# Tuning a minibinder against an anti-sigma factor antagonist

The surface this binder covers is mostly helical, a patch of small and hydrophobic residues bordered by charged side chains. It belongs to an anti-sigma factor antagonist from Planosporangium.

Target sequence: MKLAYVVDRSNGETTIVLAGEVDETTNDQLRHVLFDAVSERPKRLTVDLRGLIFLDSGGIGTLVAVRRAAIERRCRFRVTRPQGQVLRVLTVAGVLTALTAADSAREAGGGIGAASGI

Starting binder, a 70-residue minibinder: NDEEEDEKLEEKFSTAFELLEKIVNDNDDETIIEDAIEDFKAFAKKFLDGDPDEAFDEYMAALMKILSRQ

Modelled complex:
Amino acid sequence: MKLAYVVDRSNGETTIVLAGEVDETTNDQLRHVLFDAVSERPKRLTVDLRGLIFLDSGGIGTLVAVRRAAIERRCRFRVTRPQGQVLRVLTVAGVLTALTAADSAREAGGGIGAASGI
Amino acid sequence: NDEEEDEKLEEKFSTAFELLEKIVNDNDDETIIEDAIEDFKAFAKKFLDGDPDEAFDEYMAALMKILSRQ
């Protein structure tokens, strides 16, 4: 089973398109590709799962860990286009909304006693 | 050092999810399955947004409590 990826770096943003399968034999490859991308601190990192046909529990853990690392570095992070088994497992794991949200971070609320509008 | 921490977090989430899968697959009781899913959702939310080690420890304790009822 194999994992393939394409990295597109443009305008301070990084998109990684995954294809194939994430399992015990490919999870280290996934981990290195994603954490290397986060370490570059792009404005935004998008992981497109359109070509991914299988994701095991270790791969879910990697995506969650990468999201945490991106947030710590103020890198916007988003997963897009999970399909089939991948969509189902992310849904069951309760992480689909967090991983696919366009704005994973919110601005701080208004100041004390502020009456400013939205 | 940091790689070791990231790998430990990955393993903890994977272990927790595999335990949920086992409970769901091994049981026909709707209530047990629903409780297991709710416990995992609470774990996942805290793991994502809070302290992941605390989330894992709390989840393991909840499972051990269930096992001790046997």

Every structure and binding effect here is inferred by computation, not observed in an experiment. Each mutant carries one swap and is compared with the parent, the best design so far.

## 1. A44V

Q: The starting design has no reliable pose, so A44, in the binder's second helix, has no contacts to assign. Does A44V make a better binder?

A: Yes, the prediction improves, and this mutant becomes the parent. V44 grazes the target's A93, G94 and V95. Its extra bulk may help seat the helix, though such light contact explains little.

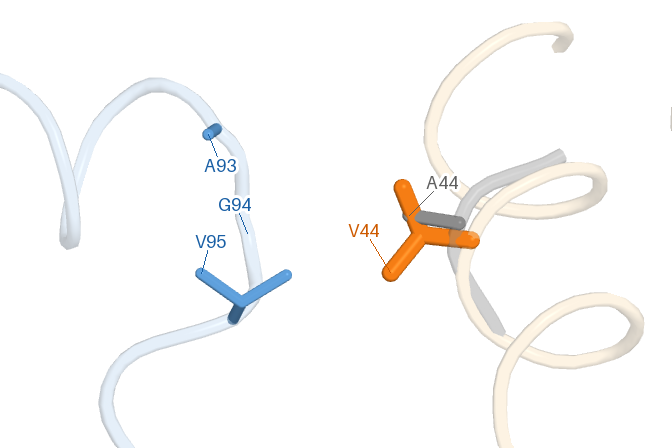
A44V beside the target's A93, G94 and V95, with the old side chain gray, the new one orange and target residues blue. Here and below, any dashes link polar atoms that lie close in one sampled model; the discussion ignores those that don't recur across predictions.

## 2. V44R

Q: How does V44R alter recognition, given valine's light contact with the target's A93, G94 and V95?

A: Predicted recognition worsens sharply, and no dependable pose remains. A long, charged arginine probably fits poorly against this nonpolar spot.

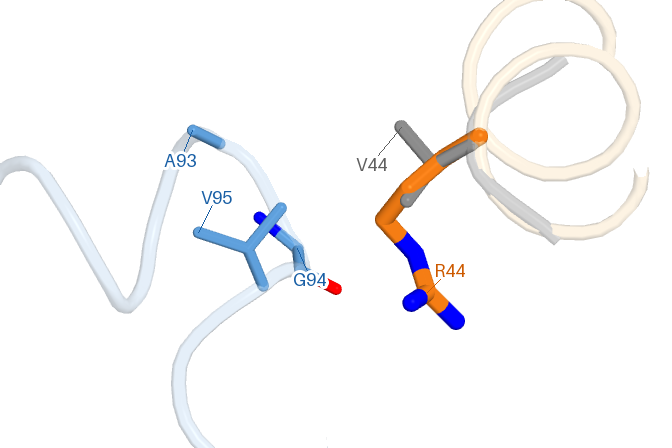
V44R overlaid on the parent's pose, with target residues A93, G94 and V95.

## 3. F17I

Q: F17, in the binder's first helix, rests against the target's S57, I60, V89, V92 and A93. Would F17I change binding?

A: Yes, predicted binding is much weaker, and the pose becomes uncertain. Isoleucine is also hydrophobic, but likely cannot span the patch as the ring does.

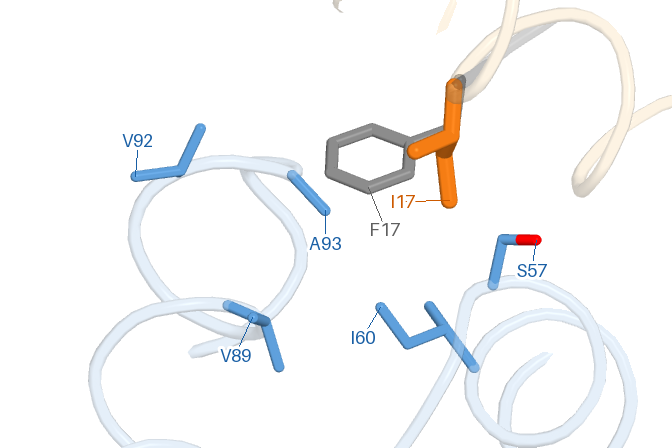
F17I with target residues S57, I60, V89, V92 and A93.

## 4. F40T

Q: The binder's F40, in helix two, leans on the target's A93. Does F40T improve the binder?

A: No, it is predicted to be far worse, with no settled pose. Small, polar threonine probably leaves a gap in the hydrophobic packing.

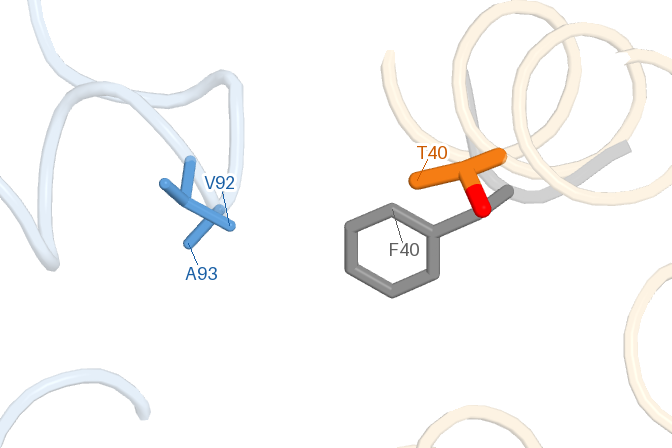
F40T overlaid on the parent's pose, near the target's V92 and A93.

## 5. L48T

Q: L48, also in binder helix two, meets the target's V64. How does L48T affect recognition?

A: Modelled recognition falls steeply, and the binder cannot be placed reliably. Threonine likely lacks the reach and nonpolar surface to cover that valine.

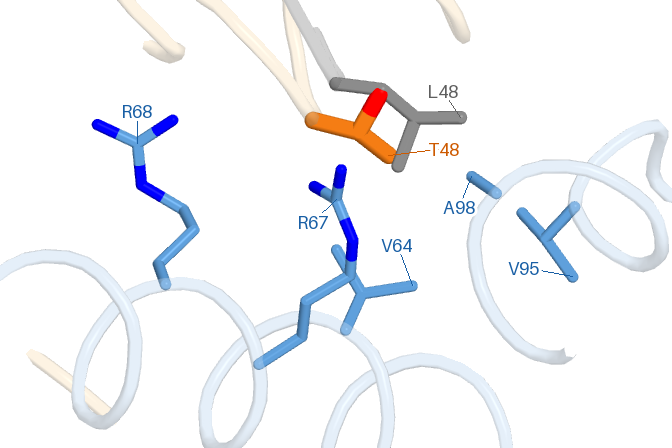
L48T with the target's V64, R67, R68, V95 and A98.

## 6. F47I

Q: The binder's neighboring F47 touches the target's V64 and hydrogen-bonds to R68 through its backbone. Would F47I bind any differently?

A: Yes, weaker binding is predicted, and the pose is unclear. Isoleucine offers the same backbone groups, so the lost ring is the likelier cause.

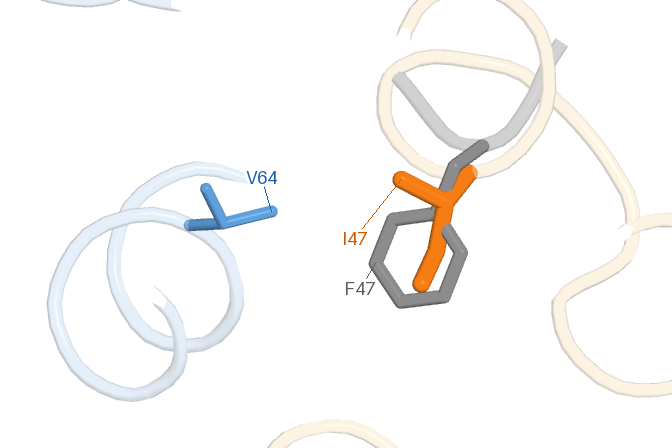
F47I beside the target's V64.

## 7. E10A

Q: E10, in binder helix one, contacts the target's R31, G61 and T62, forming a salt bridge with R31. Does E10A make a better binder?

A: Yes, a far better one by prediction, and it becomes the parent. A10 touches only G61. Glycine has no side chain, so a small partner may let the helices approach closely, outweighing the lost salt bridge.

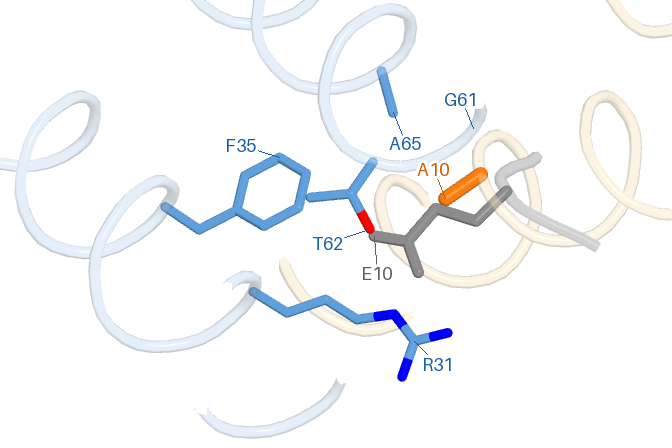
E10A with the target's R31, F35, G61, T62 and A65.

## 8. F40L

Q: How does F40L alter recognition, where the binder's phenylalanine lies against the target's A93?

A: Predicted recognition is much poorer, with no trustworthy pose. Leucine and threonine both falling short suggests that the ring's size or shape matters, perhaps also for the binder's own core.

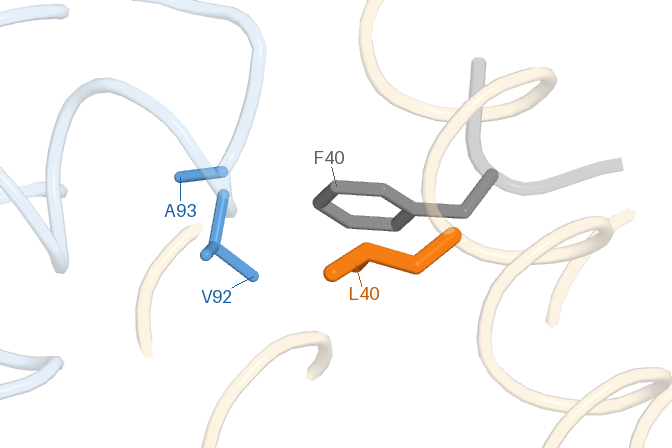
F40L near the target's V92 and A93.

## 9. A10T

Q: The binder's A10 sits against the target's G61. Would A10T change binding?

A: Yes, it is expected to bind far more weakly. T10 touches G58 and T62 as well as G61, but more contact need not mean a better fit. Like glutamate, threonine probably crowds this spot.

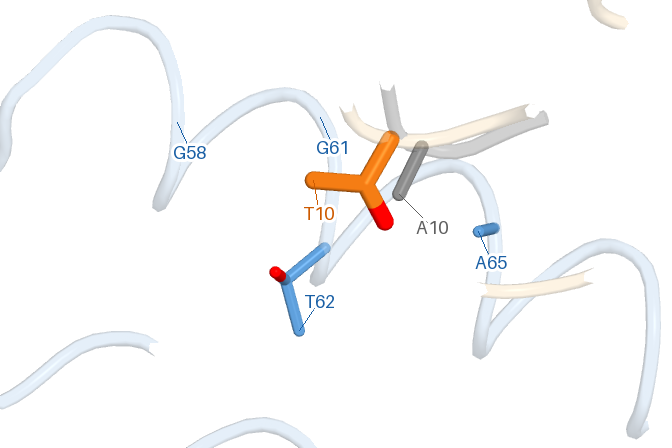
A10T with target residues G58, G61, T62 and A65.

## 10. F13R

Q: F13, in binder helix one, nestles among the target's I60, G61, V64 and V95. Does F13R improve the binder?

A: No, the prediction is far worse and offers no firm pose. Burying a charge among these nonpolar residues is probably costly.

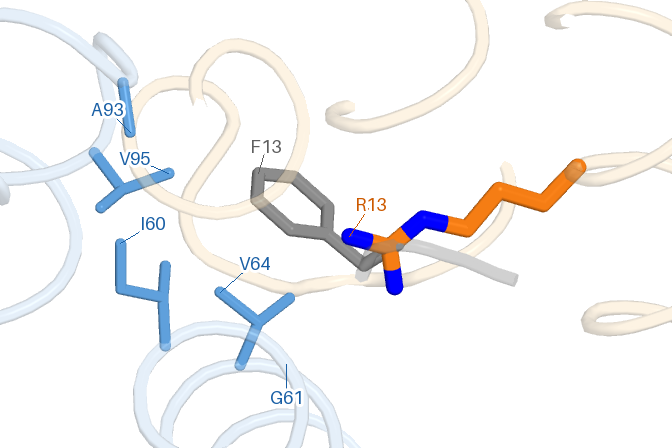
F13R overlaid on the parent's pose, with the target's I60, G61, V64, A93 and V95.

## 11. F17L

Q: How does F17L affect recognition at the binder's contact with target residues S57, I60, V89, V92 and A93?

A: Computed recognition drops sharply. L17 keeps S57, I60 and A93 but loses V89 and V92. Together with the isoleucine result, this suggests the patch needs phenylalanine's reach.

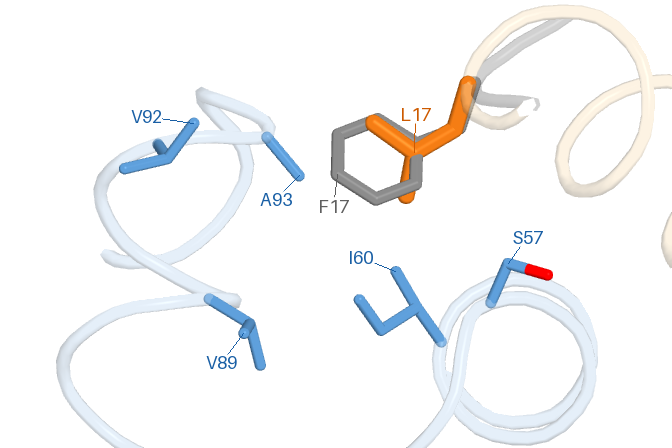
F17L with the target's S57, I60, V89, V92 and A93.

## 12. S14H

Q: S14, in binder helix one, touches the target's S57. Would S14H bind any differently?

A: Yes, much more weakly in the model, with no convincing pose. There is probably too little room for histidine's ring.

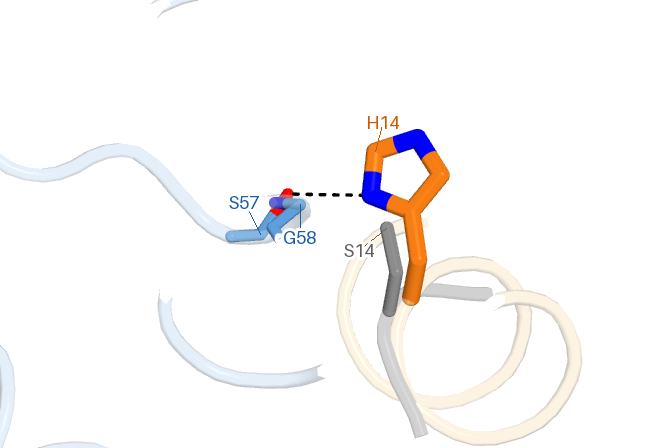
S14H beside the target's S57 and G58.

## 13. D6Q

Q: D6, early in binder helix one, lies against the target's F35. Does D6Q make a better binder?

A: No, a worse one is predicted. Q6 still touches F35 and gains no new partner, so the contacts do not explain the decline.

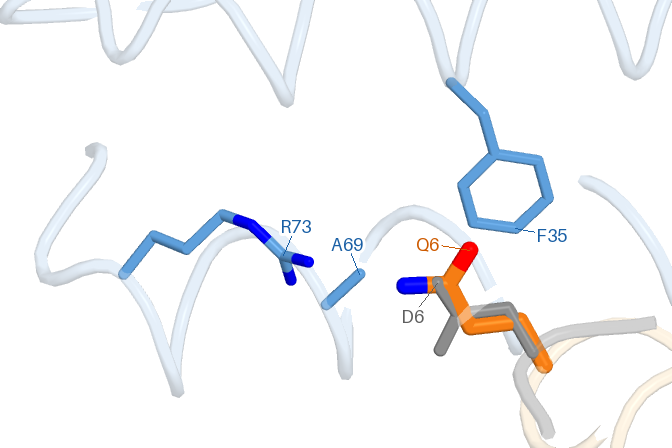
D6Q with the target's F35, A69 and R73.

## 14. E11N

Q: E11, in binder helix one, makes no consistent target contact. How does E11N alter recognition?

A: Predicted recognition is essentially unchanged, and the parent stays. N11 also finds no lasting partner, which likely explains the tolerance.

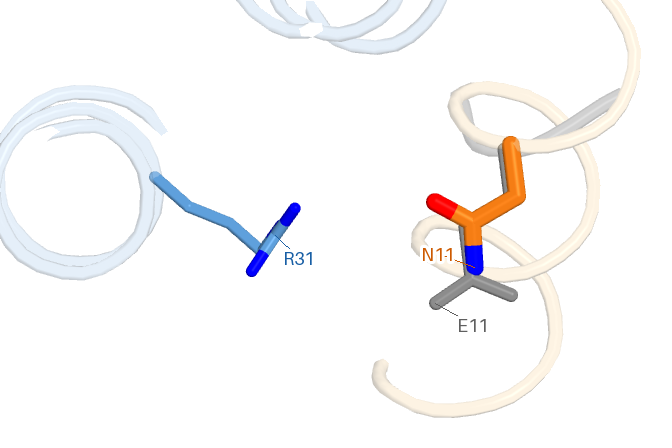
E11N with the target's R31.

## 15. D6Y

Q: Would D6Y change binding, where the binder's aspartate touches the target's F35?

A: Yes, predicted binding is much stronger, and this mutant becomes the parent. Y6 lies against F35, R68, A69 and E72 and hydrogen-bonds to E72 and R73. The binder's E3 also gains contact with F35. Tyrosine seems suited to this mixed surface, offering a ring for packing and a hydroxyl for polar partners.

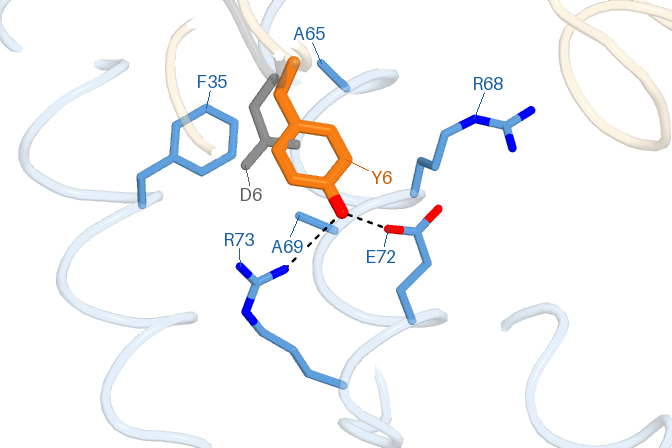
D6Y with the target's F35, A65, R68, A69, E72 and R73.

## 16. E5R

Q: E5, in binder helix one, has no persistent target partner. Does E5R improve the binder?

A: No, the prediction is about the same, so the parent stays. R5 forms a salt bridge with the target's E72, while the binder's E3 loses F35. The changes may cancel, or an exposed salt bridge may add little.

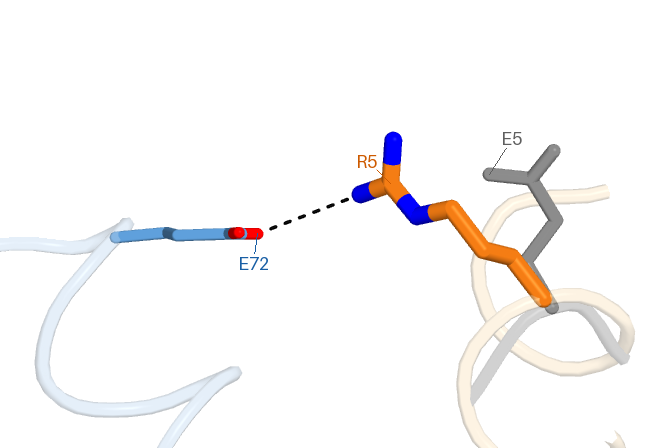
E5R beside the target's E72.

## 17. E3D

Q: The binder's E3 forms a salt bridge with the target's R31, hydrogen-bonds to H32 and touches F35. How does E3D affect recognition?

A: Modelled recognition hardly changes, and the parent stays. The shorter D3 only brushes F35. Elsewhere, the binder's E7 loses its salt bridge to R31, and S14 gains a hydrogen bond to the target's S57. These edge charge pairs appear to matter little.

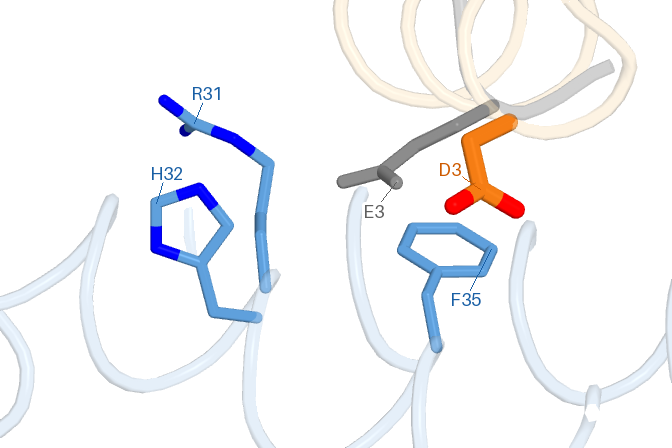
E3D with the target's R31, H32 and F35.

## 18. Y6N

Q: The binder's Y6 contacts the target's F35, R68, A69 and E72, with hydrogen bonds to E72 and R73. Would Y6N bind any differently?

A: Yes, far weaker binding is predicted. N6 keeps only F35. The binder's E3 loses F35, while S14 gains a hydrogen bond to the target's S57. Like aspartate and glutamine, asparagine seems unable to span this surface.

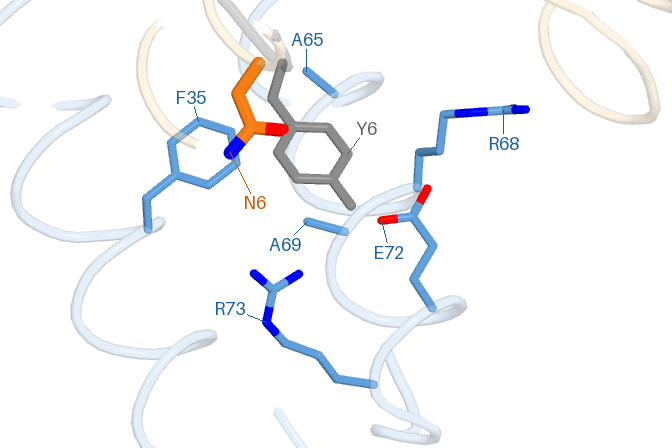
Y6N with the target's F35, A65, R68, A69, E72 and R73.

## What this target wants

The best design carries A44V, E10A and D6Y. It is predicted to be far better than the start and has a confidently modelled interface.

Final sequence: NDEEEYEKLAEKFSTAFELLEKIVNDNDDETIIEDAIEDFKAFVKKFLDGDPDEAFDEYMAALMKILSRQ

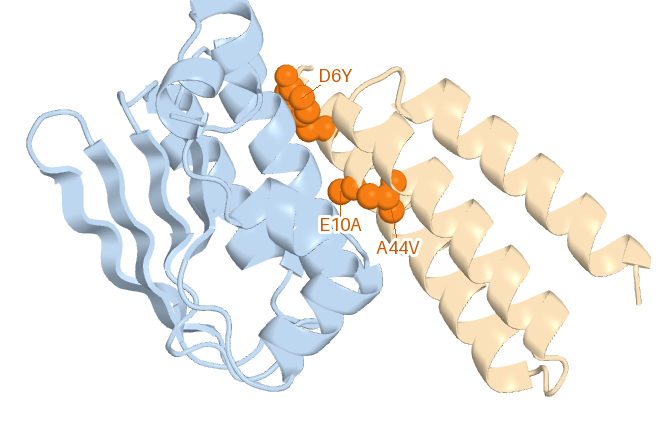
The final complex, with the target pale blue, the binder pale orange and side chains that differ from the start as orange spheres.

The predictions favor a hydrophobic center, with binder F13 on the target's I60, G61 and V95, F17 reaching V89 and V92, F40 on A93, and F47 on V64. Leucine beats threonine at binder position 48, and valine beats alanine and arginine at 44, although neither shows a clear target contact in the final model.

They also favor small side chains where the chains come close: binder A10 facing the target's G61, and S14 facing S57. At binder position 6, they favor tyrosine, spanning the target's F35 to E72 and R73. Binder positions 3, 5 and 11 tolerate the polar swaps tried.

By these predictions, avoid shrinking the aromatic residues, putting charge into the hydrophobic center, or adding bulk at positions 10 and 14.